# Mutating a nanobody against a glutaredoxin-like protein

The target is a glutaredoxin-like protein from an animal (Eumetazoa), and the sequence used may be a single domain of it.

Target sequence: MSNSVLFKRFINSILATKLEAKCHNGYVFGARQLCSRILPTLTMYTKEECSLCDDARLILEEYKHRYRFEEVYITDKGNEEWYMKYKYDIPVFHLNGTFLMKHRVDRNLLEERLTEYEKK

The binder is a nanobody (VHH) of 115 residues.

Starting design: QVQLQESGGGLVQPGGSLRLSCAASGSTFSELPMGWYRQPPGKQREWVATISKDGETGYADSVKGRFAISRDNAKNTVYLQMNDLKPEDTAVYYCNANDGPEESWGQGTQVTVSS

Folding the sequences together gives this model.
Amino acid sequence: MSNSVLFKRFINSILATKLEAKCHNGYVFGARQLCSRILPTLTMYTKEECSLCDDARLILEEYKHRYRFEEVYITDKGNEEWYMKYKYDIPVFHLNGTFLMKHRVDRNLLEERLTEYEKK
Amino acid sequence: QVQLQESGGGLVQPGGSLRLSCAASGSTFSELPMGWYRQPPGKQREWVATISKDGETGYADSVKGRFAISRDNAKNTVYLQMNDLKPEDTAVYYCNANDGPEESWGQGTQVTVSS
């Protein structure tokens, strides 16, 4: 390989490292979509043998690329606070730690809240 | 919207007892789980106890057998009976009502366990 080709490879490696610059407002050198990949966390408070929870999982599959999914089993040891709080309301959903919906997936509300987040 | 006001805190010696009260105002008290949380000095707020609308109770391991939560729906009041108090029970105690979309918190009442 010529010295010119090796130098260009070296420069490109340095430029690639500098592209780690903090992403703000979704733009780095016009790479808008790369900067908007921070997904909100959707938390489902659930339990074993919960048909409403199973129904919700099926619906939520349609949106799975738009959030990071987390389950909290309220019946597990260490989750007694959530058991007492939510046992009559399962499944309960939080988006980024804030209450979103309970019992059933509200598609309109979920779509609205995910769209609002994605506009950032 | 539920407004909450705690009372009954104070200074007590180890092994002593106190009863906290939480008066609620608002239209939905009897339909809500009610709870007590506490914030020890320099630490994060932690769950203490919850009572469901049906009267089922749950407790943090650190207070099981010493604390008892109860509710009186006719008076819109939740109580926390604290027995066999220890220095580690020193904290600001907060009443909580959770209706899902919104949580309500009282202003807190100080409990100090010291010899």
């Amino acid at each position: 390989m010529s010295n010119s080709v090796l130098f260009k490879r070296f420069i490109n490696s340095i430029l690639a490292t500098k592209l780690e610059a903090k992403c703000h407002n979704g733009y780095v050198f016009g790479a808008r979509q790369l900067c908007s990949r921070i997904l909100p966390t959707l938390t489902m408070y659930t339990k074993e043998e919960c048909s409403l929870c199973d129904d919700a999982r099926l619906i939520l599959e349609e949106y799975k690329h738009r959030y990071r999914f987390e389950e909290v089993y309220i019946t597990d040891k260490g989750n007694e606070e959530w058991y007492m709080k939510y046992k009559y309301d399962i499944p309960v959903f939080h988006l980024n730690g804030t209450f979103l919906m309970k019992h059933r997936v509200d598609r309109n509300l979920l779509e609205e809240r995910l769209t609002e987040y994605e506009k950032k | 919207q539920v407004q909450l006001q705690e009372s009954g805190g104070g200074l007590v010696q180890p092994g002593g007892s106190l009863r906290l009260s939480c008066a609620a105002s608002g239209s939905t008290f009897s339909e809500l789980p009610m709870g007590w949380y506490r914030q020890p000095p320099g630490k994060q707020r932690e769950w203490v106890a919850t009572i469901s609308k049906d009267g089922e109770t749950g407790y943090a391991d650190s207070v099981k057998g010493r604390f008892a939560i109860s509710r009186d729906n006719a008076k819109n009041t939740v109580y926390l009976q604290m027995n066999d108090l220890k220095p580690e029970d020193t904290a600001v105690y907060y009443c909580n009502a959770n209706d899902g979309p919104e949580e309500s918190w009282g202003q807190g009442t100080q409990v100090t366990v010291s010899s």

The site on the target comprises helical residues (Glu80, Glu81 and Tyr83 through Tyr86), a loop (Lys87, Tyr88 and Asp89) and strand residues (Val92, Phe99 and Lys102). Numbering runs sequentially along each chain and follows no antibody scheme.

Every structure and outcome here comes from computation, with no assay behind it. Each step mutates the template, meaning the best binder so far, and is compared with it.

## Step 1: Asp54Glu/Pro101Arg

The binder's Asp54, in CDR2, hydrogen-bonds to target Tyr88, and its Pro101, in CDR3, rests against target Phe99. Carrying Asp54Glu/Pro101Arg, the binder is predicted to attach far less firmly.

No reliable complex emerges, so there are no new contacts to read. A long, charged arginine may be a poor substitute for a compact ring beside phenylalanine, but the two mutations are not separated. The starting design remains the template.

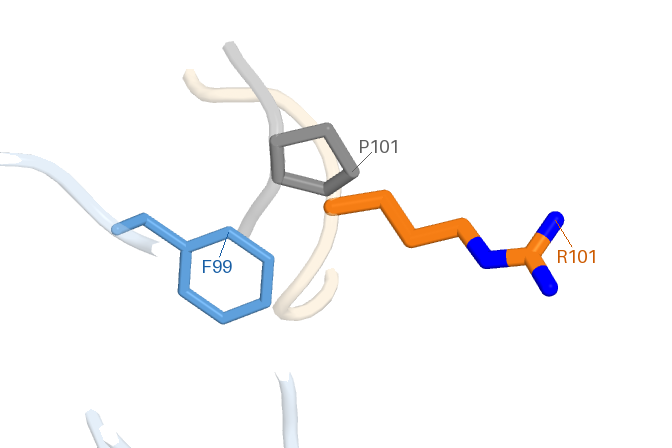
Pro101Arg beside target Phe99, with the old side chain in gray, the new one in orange and target residues in blue. Throughout, dashed lines are the polar contacts of just the one model drawn; the text follows the consensus of the predictions, so the two can differ.

## Step 2: Glu56Met

Glu56, in the binder's CDR2, forms a salt bridge with target Lys87. With Glu56Met, predicted affinity falls far below the template's.

Again the binder cannot be placed with confidence. Methionine has about the reach of glutamate but no charge, which suggests that pairing with the lysine matters. The mutation is dropped.

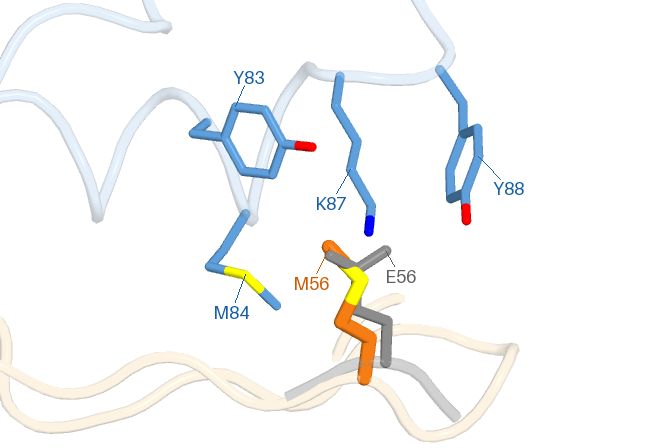
Glu56Met with target Tyr83, Met84, Lys87 and Tyr88.

## Step 3: Gly100Leu

The binder's Gly100, in CDR3, only grazes target Phe99. For the Gly100Leu variant, modelled binding improves.

Leucine packs against target Tyr86, Asp89, Phe99 and Lys102, and binder Asn98 gains a hydrogen bond to the backbone of target Lys85. The likely reason is that a branched hydrocarbon covers aromatic surface that glycine, with no side chain, leaves open. This variant becomes the template.

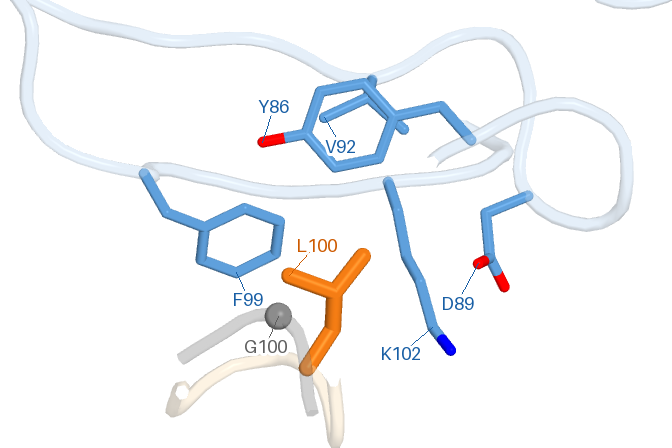
Gly100Leu among target Tyr86, Asp89, Val92, Phe99 and Lys102.

## Step 4: Thr57Ala/Gly58Trp

Thr57 and Gly58, in the binder's CDR2, both make only faint contact with target Glu80 and Met84. For the Thr57Ala/Gly58Trp variant, the computed strength of binding shrinks sharply.

The variant has no dependable pose. Tryptophan may be too bulky for the space between CDR2 and the target helix, though the alanine could also contribute. The template stands.

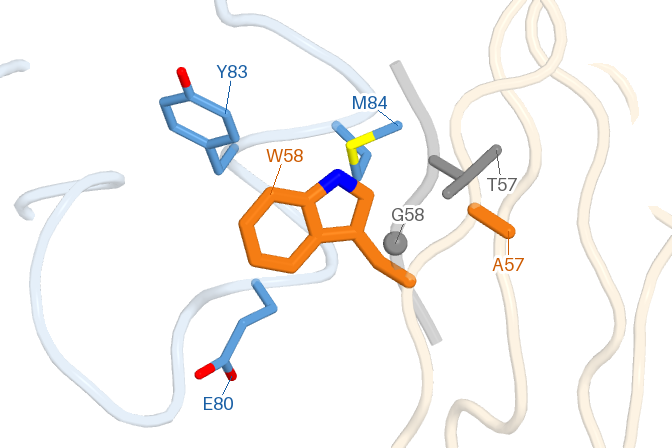
Gly58Trp and Thr57Ala with target Glu80, Tyr83 and Met84.

## Step 5: Thr57Gly

Binder Thr57, at the fringe of target Glu80 and Met84, now loses its side chain altogether. Carrying Thr57Gly, the binder is expected to attach about as firmly as before.

Gly57 still brushes Met84, and binder Pro33 settles against target Lys85. The threonine side chain seems dispensable, which points to tryptophan as the likelier problem in step 4. With no clear gain, Thr57 stays.

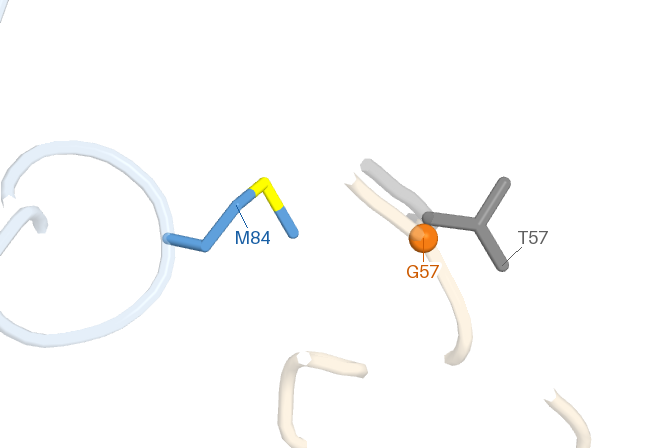
Thr57Gly next to target Met84.

## Step 6: Pro33Thr/Tyr59Phe

The binder's Pro33, in CDR1, lightly touches target Met84 and Lys85, while its Tyr59, in CDR2, just reaches target Glu80. With Pro33Thr/Tyr59Phe, predicted affinity rises above the template's.

Thr33 grazes only Met84, and Phe59 remains marginal at Glu80, so the local contacts do not explain the gain. Binder Leu100 now also packs against target Val92, perhaps through a small shift in seating. Both mutations enter the template, with their separate effects unknown.

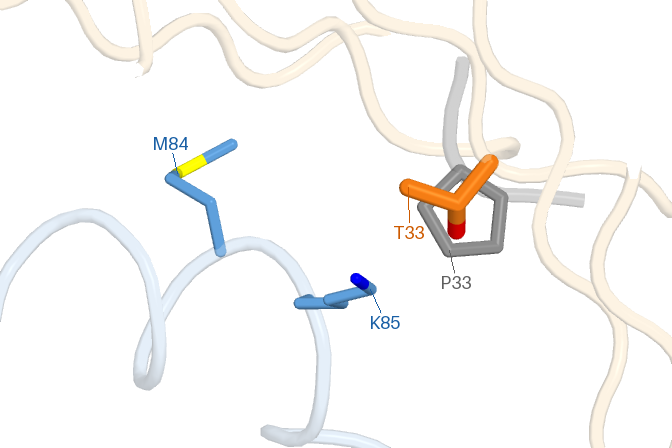
Pro33Thr near target Met84 and Lys85.

## Step 7: Thr50His/Asn98Arg

Binder Thr50, in CDR2, lies against target Met84. Binder Asn98, in CDR3, packs against target Lys85 and hydrogen-bonds to its backbone. For the Thr50His/Asn98Arg variant, modelled binding deteriorates greatly.

No trustworthy pose is found. Arginine would bring a positive charge close to Lys85, and histidine a rigid polar ring close to Met84. Either could be responsible, and neither is kept.

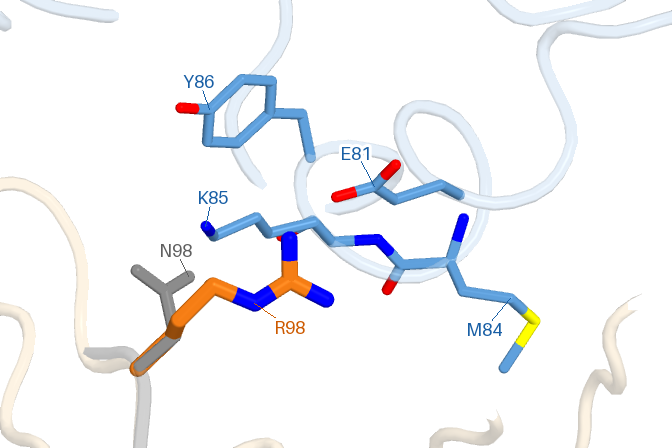
Asn98Arg, with the variant laid onto the earlier design's pose, near target Glu81, Met84, Lys85 and Tyr86.

## Step 8: Glu56Asp/Pro101Ile

In the current template, binder Glu56 lies against target Met84 as well as pairing with Lys87, and binder Pro101 contacts target Phe99. For the Glu56Asp/Pro101Ile variant, the predicted strength of binding shrinks.

Asp56 keeps the salt bridge and hydrogen-bonds to target Tyr88 but leaves Met84, while Ile101 still meets Phe99. Elsewhere, binder Lys53 stops packing against target Tyr88, as does binder Asn98 against target Lys85, and the salt bridge from binder Lys64 to target Glu80 opens. The shorter acid or the missing proline may shift the whole binder. The template is unchanged.

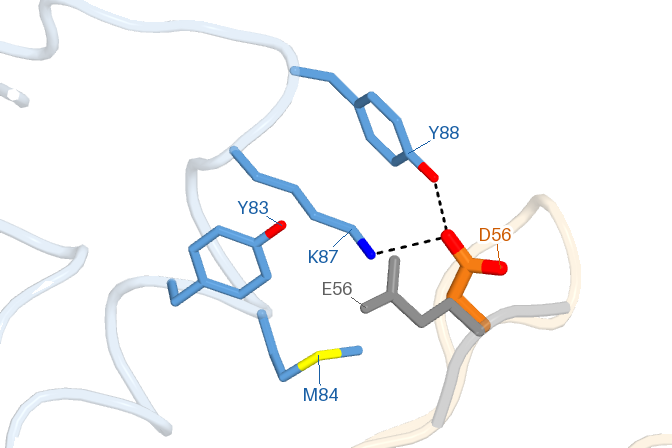
Glu56Asp with target Tyr83, Met84, Lys87 and Tyr88.

## Step 9: Thr50Leu/Asp54Glu

Binder Thr50 contacts target Met84, and binder Asp54 hydrogen-bonds to target Tyr88. Carrying Thr50Leu/Asp54Glu, the binder is predicted to attach with roughly equal firmness.

Leu50 spreads across target Glu81, Met84 and Lys85, and Glu54 preserves the hydrogen bond. Both look tolerable, although opposing effects could cancel. This makes Pro101Arg the stronger suspect in step 1. Neither mutation is carried forward.

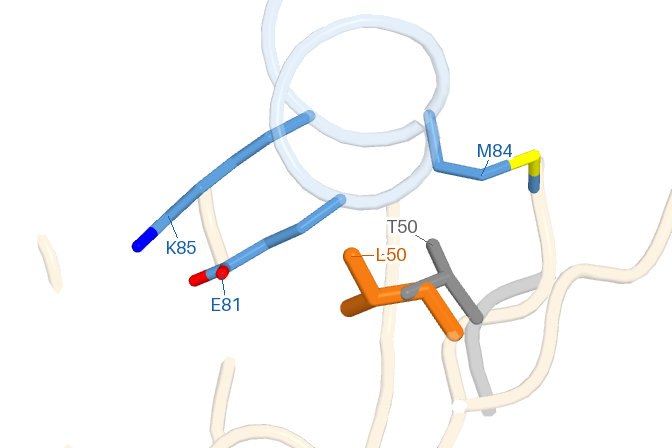
Thr50Leu against target Glu81, Met84 and Lys85.

## Step 10: Leu100Gly

Binder Leu100 packs against target Tyr86, Asp89, Val92, Phe99 and Lys102, and its backbone hydrogen-bonds to Lys102. With Leu100Gly, computed affinity drops below the template's.

Glycine retains only glancing contact with Phe99 and Lys102. Binder Lys53 and Lys64 also lose their hold on target Tyr88 and Glu80, respectively. The reversal agrees with step 3 and suggests that the leucine anchors CDR3, so Leu100 stays.

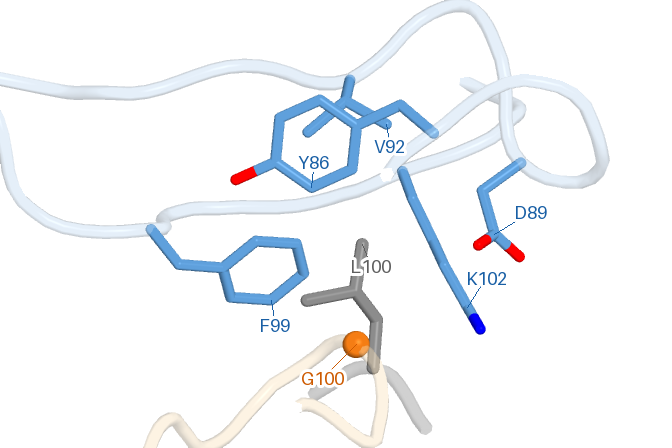
Leu100Gly among target Tyr86, Asp89, Val92, Phe99 and Lys102.

## Step 11: Ser52Leu/Glu56His

Binder Ser52, in CDR2, skims target Met84, Lys87 and Tyr88, while binder Glu56 contacts Met84 and forms its salt bridge with Lys87. For the Ser52Leu/Glu56His variant, modelled binding deteriorates severely.

Leu52 packs against all three of its neighbors, but His56 only brushes Met84 and the salt bridge is gone. The contacts of binder Lys53 with target Tyr88 and of binder Lys64 with target Glu80 disappear too. As in step 2, losing the acid is a plausible cause, though leucine may also crowd the loop. The pair is discarded.

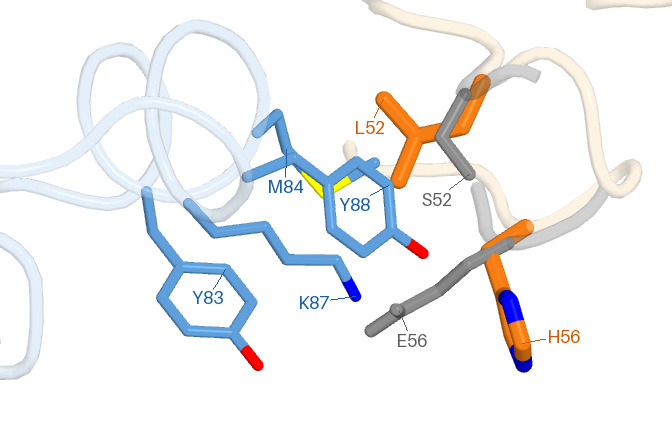
Ser52Leu and Glu56His with target Tyr83, Met84, Lys87 and Tyr88.

## Step 12: Thr50Met/Asn98Phe

Binder Thr50 sits against target Met84, and binder Asn98 holds target Lys85 through packing and a hydrogen bond to its backbone. For the Thr50Met/Asn98Phe variant, the predicted strength of binding grows.

Met50 covers Met84 and Lys85, and Phe98 gives up the hydrogen bond but packs against Lys85 and target Tyr86. In CDR2, binder Ser52 now hydrogen-bonds to target Lys87 and packs against target Tyr88, and binder Asp54 gains a salt bridge with Lys87, while binder Glu56 leaves Met84.

Methionine, tyrosine and the hydrocarbon stem of lysine together offer a nonpolar surface, which probably suits the new side chains better than the polar ones of step 7. Neither mutation can take the credit alone, and both join the template.

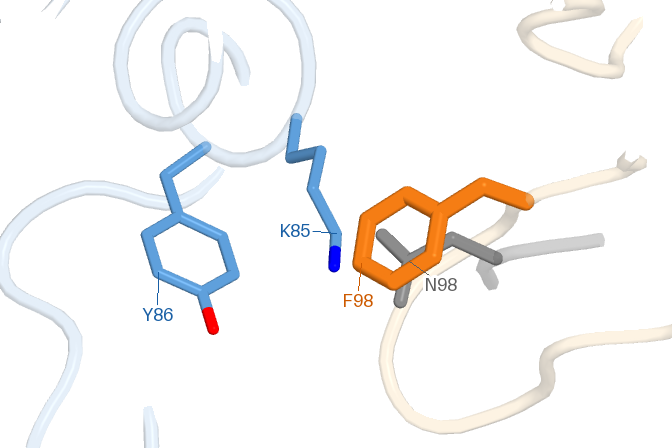
Asn98Phe against target Lys85 and Tyr86.

## Step 13: Pro101Ile

Binder Pro101, which rests on target Phe99, is now mutated by itself. Carrying Pro101Ile, the binder is expected to attach less firmly.

Isoleucine still packs against Phe99, and hydrogen bonds appear from binder Tyr37 to target Lys85 and from binder Ser52 to target Tyr88. However, the backbone bond from binder Leu100 to target Lys102 is lost, as are the salt bridges from binder Asp54 and Lys64 to target Lys87 and Glu80. Proline restricts the backbone, so it may hold CDR3 in a shape that a merely nonpolar residue does not. Pro101 stays.

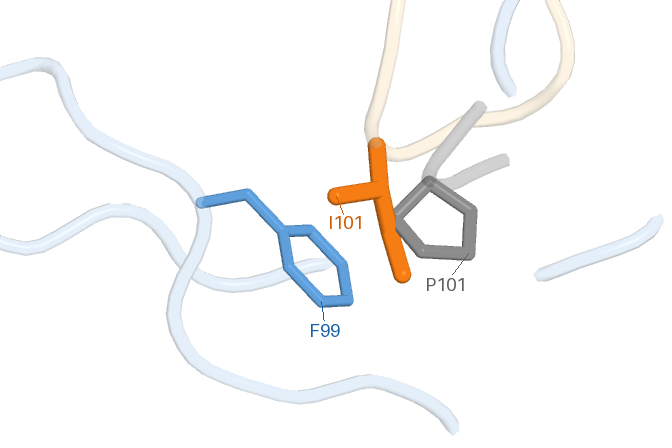
Pro101Ile beside target Phe99.

## Step 14: Ile51Met/Pro101Gly

Binder Ile51, in CDR2, hardly reaches target Met84, and binder Pro101 lies on target Phe99. With Ile51Met/Pro101Gly, predicted affinity ends up far below the template's.

Met51 remains peripheral, and Gly101 only skims target Tyr86 and Phe99. Binder Tyr37 gains a hydrogen bond to target Lys85, but binder Leu100, Ser52 and Lys64 lose their packing or pairing with target Tyr86, Tyr88 and Glu80, respectively. A flexible glycine plausibly loosens CDR3, although Met51 may share the blame. The template stands.

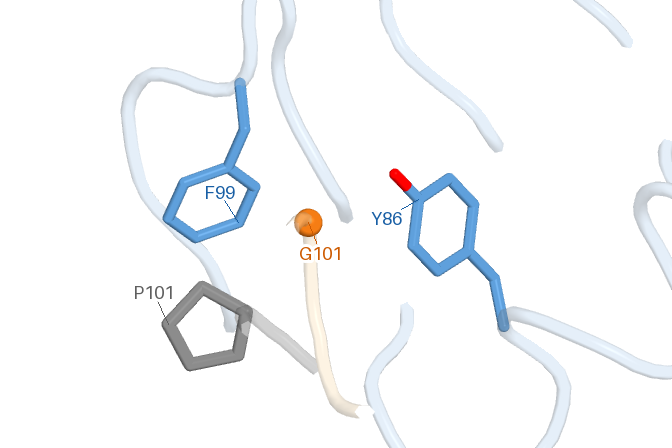
Pro101Gly near target Tyr86 and Phe99.

## Step 15: Ile51Leu/Lys53Trp

Binder Ile51 grazes target Met84, and binder Lys53, also in CDR2, lies along target Tyr88. For the Ile51Leu/Lys53Trp variant, modelled binding deteriorates.

Leu51 stays marginal, while Trp53 and binder Asp54 both pack against Tyr88. Binder Ser52 no longer does, and the salt bridge from binder Lys64 to target Glu80 breaks. Either mutation might reshape CDR2 enough to outweigh the aromatic contact. Neither is adopted.

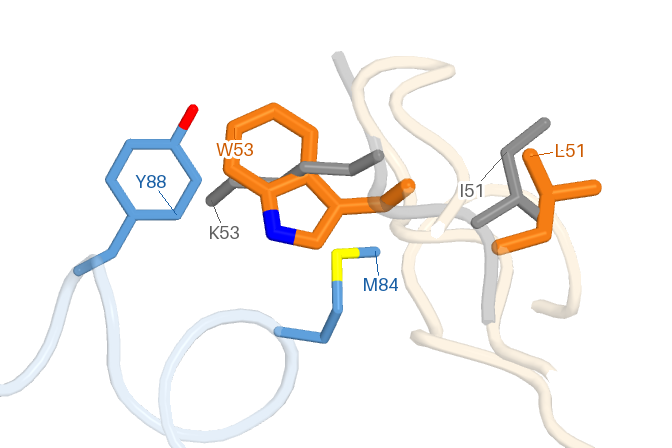
Lys53Trp and Ile51Leu with target Met84 and Tyr88.

## Step 16: Lys53Thr/Pro101Asp

Binder Lys53 and Pro101 each lean on a target ring, Tyr88 and Phe99 respectively. For the Lys53Thr/Pro101Asp variant, the computed strength of binding shrinks.

The short Thr53 scarcely reaches Tyr88, and binder Ser52 stops packing there too. Asp101 still contacts Phe99 and binder Tyr37 gains a hydrogen bond to target Lys85, but binder Leu100 loses target Val92 and its backbone bond to target Lys102. This again fits a role for proline in positioning the leucine, though Thr53 may add to the loss. The template is unchanged.

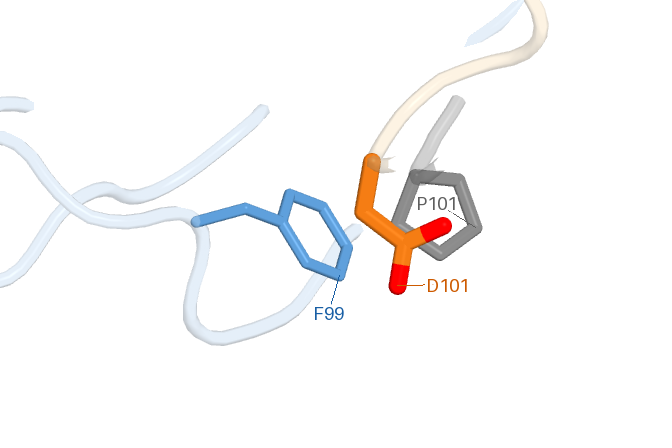
Pro101Asp beside target Phe99, with the old binder laid onto the new pose.

## Step 17: Asp54Ile/Glu56Leu

Binder Asp54 and Glu56 both form salt bridges with target Lys87. Asp54 also hydrogen-bonds to target Tyr88, and Glu56 packs against and hydrogen-bonds to target Tyr83. Carrying Asp54Ile/Glu56Leu, the binder is predicted to attach much less firmly.

Ile54 only grazes Tyr88, and Leu56 makes faint contact with target Met84, Lys87 and Tyr88. Binder Ser52 and Lys53 lose their hold on the target loop as well. Hydrocarbon side chains cannot replace charge pairs or hydrogen bonds, which probably explains why this edge lets go. Both acids stay.

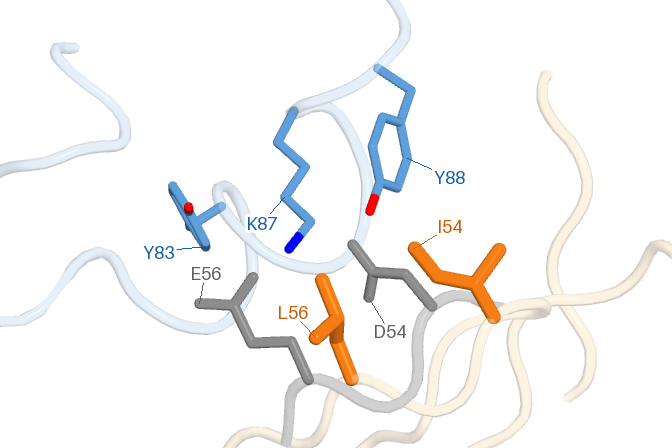
Glu56Leu and Asp54Ile with target Tyr83, Lys87 and Tyr88.

## The resulting design

The best design is the template from step 12, which carries Pro33Thr/Thr50Met/Tyr59Phe/Asn98Phe/Gly100Leu. It is predicted to bind far better than the starting design, and its interface is modelled with confidence.

Final sequence: QVQLQESGGGLVQPGGSLRLSCAASGSTFSELTMGWYRQPPGKQREWVAMISKDGETGFADSVKGRFAISRDNAKNTVYLQMNDLKPEDTAVYYCNAFDLPEESWGQGTQVTVSS

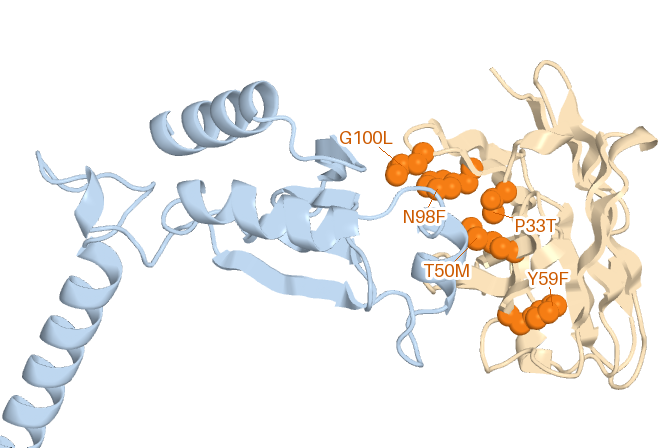
The whole final complex, with the target in pale blue, the binder in pale orange and the side chains that differ from the start as orange spheres.

## What the target wants from a binder

In CDR3, the predictions favor leucine at binder position 100, filling the patch around target Tyr86, Val92 and Phe99. Its benefit shows both on adding it and on removing it. They also favor proline at 101, since every variant without it fares worse, even when contact with Phe99 survives.

Over target Met84, Lys85 and Tyr86, they favor nonpolar side chains, with binder Met50 and Phe98 supported as a pair. Binder Thr33 and Phe59 likewise help as a pair, for unclear reasons.

At target Lys87 and Tyr88, the favored chemistry is polar: glutamate at binder position 56 and an acid at 54, supported by Ser52 and the long Lys53. Binder Tyr37 and Trp47 against target Glu81, Lys64 paired with target Glu80, and Glu103 paired with target Lys85 complete the modelled interface, though none of these is tested by mutation.

The predictions argue most directly against removing the charge at binder position 56, emptying position 100 or replacing Pro101. From paired mutations only, they also caution against tryptophan at 58 and arginine at 98 or 101.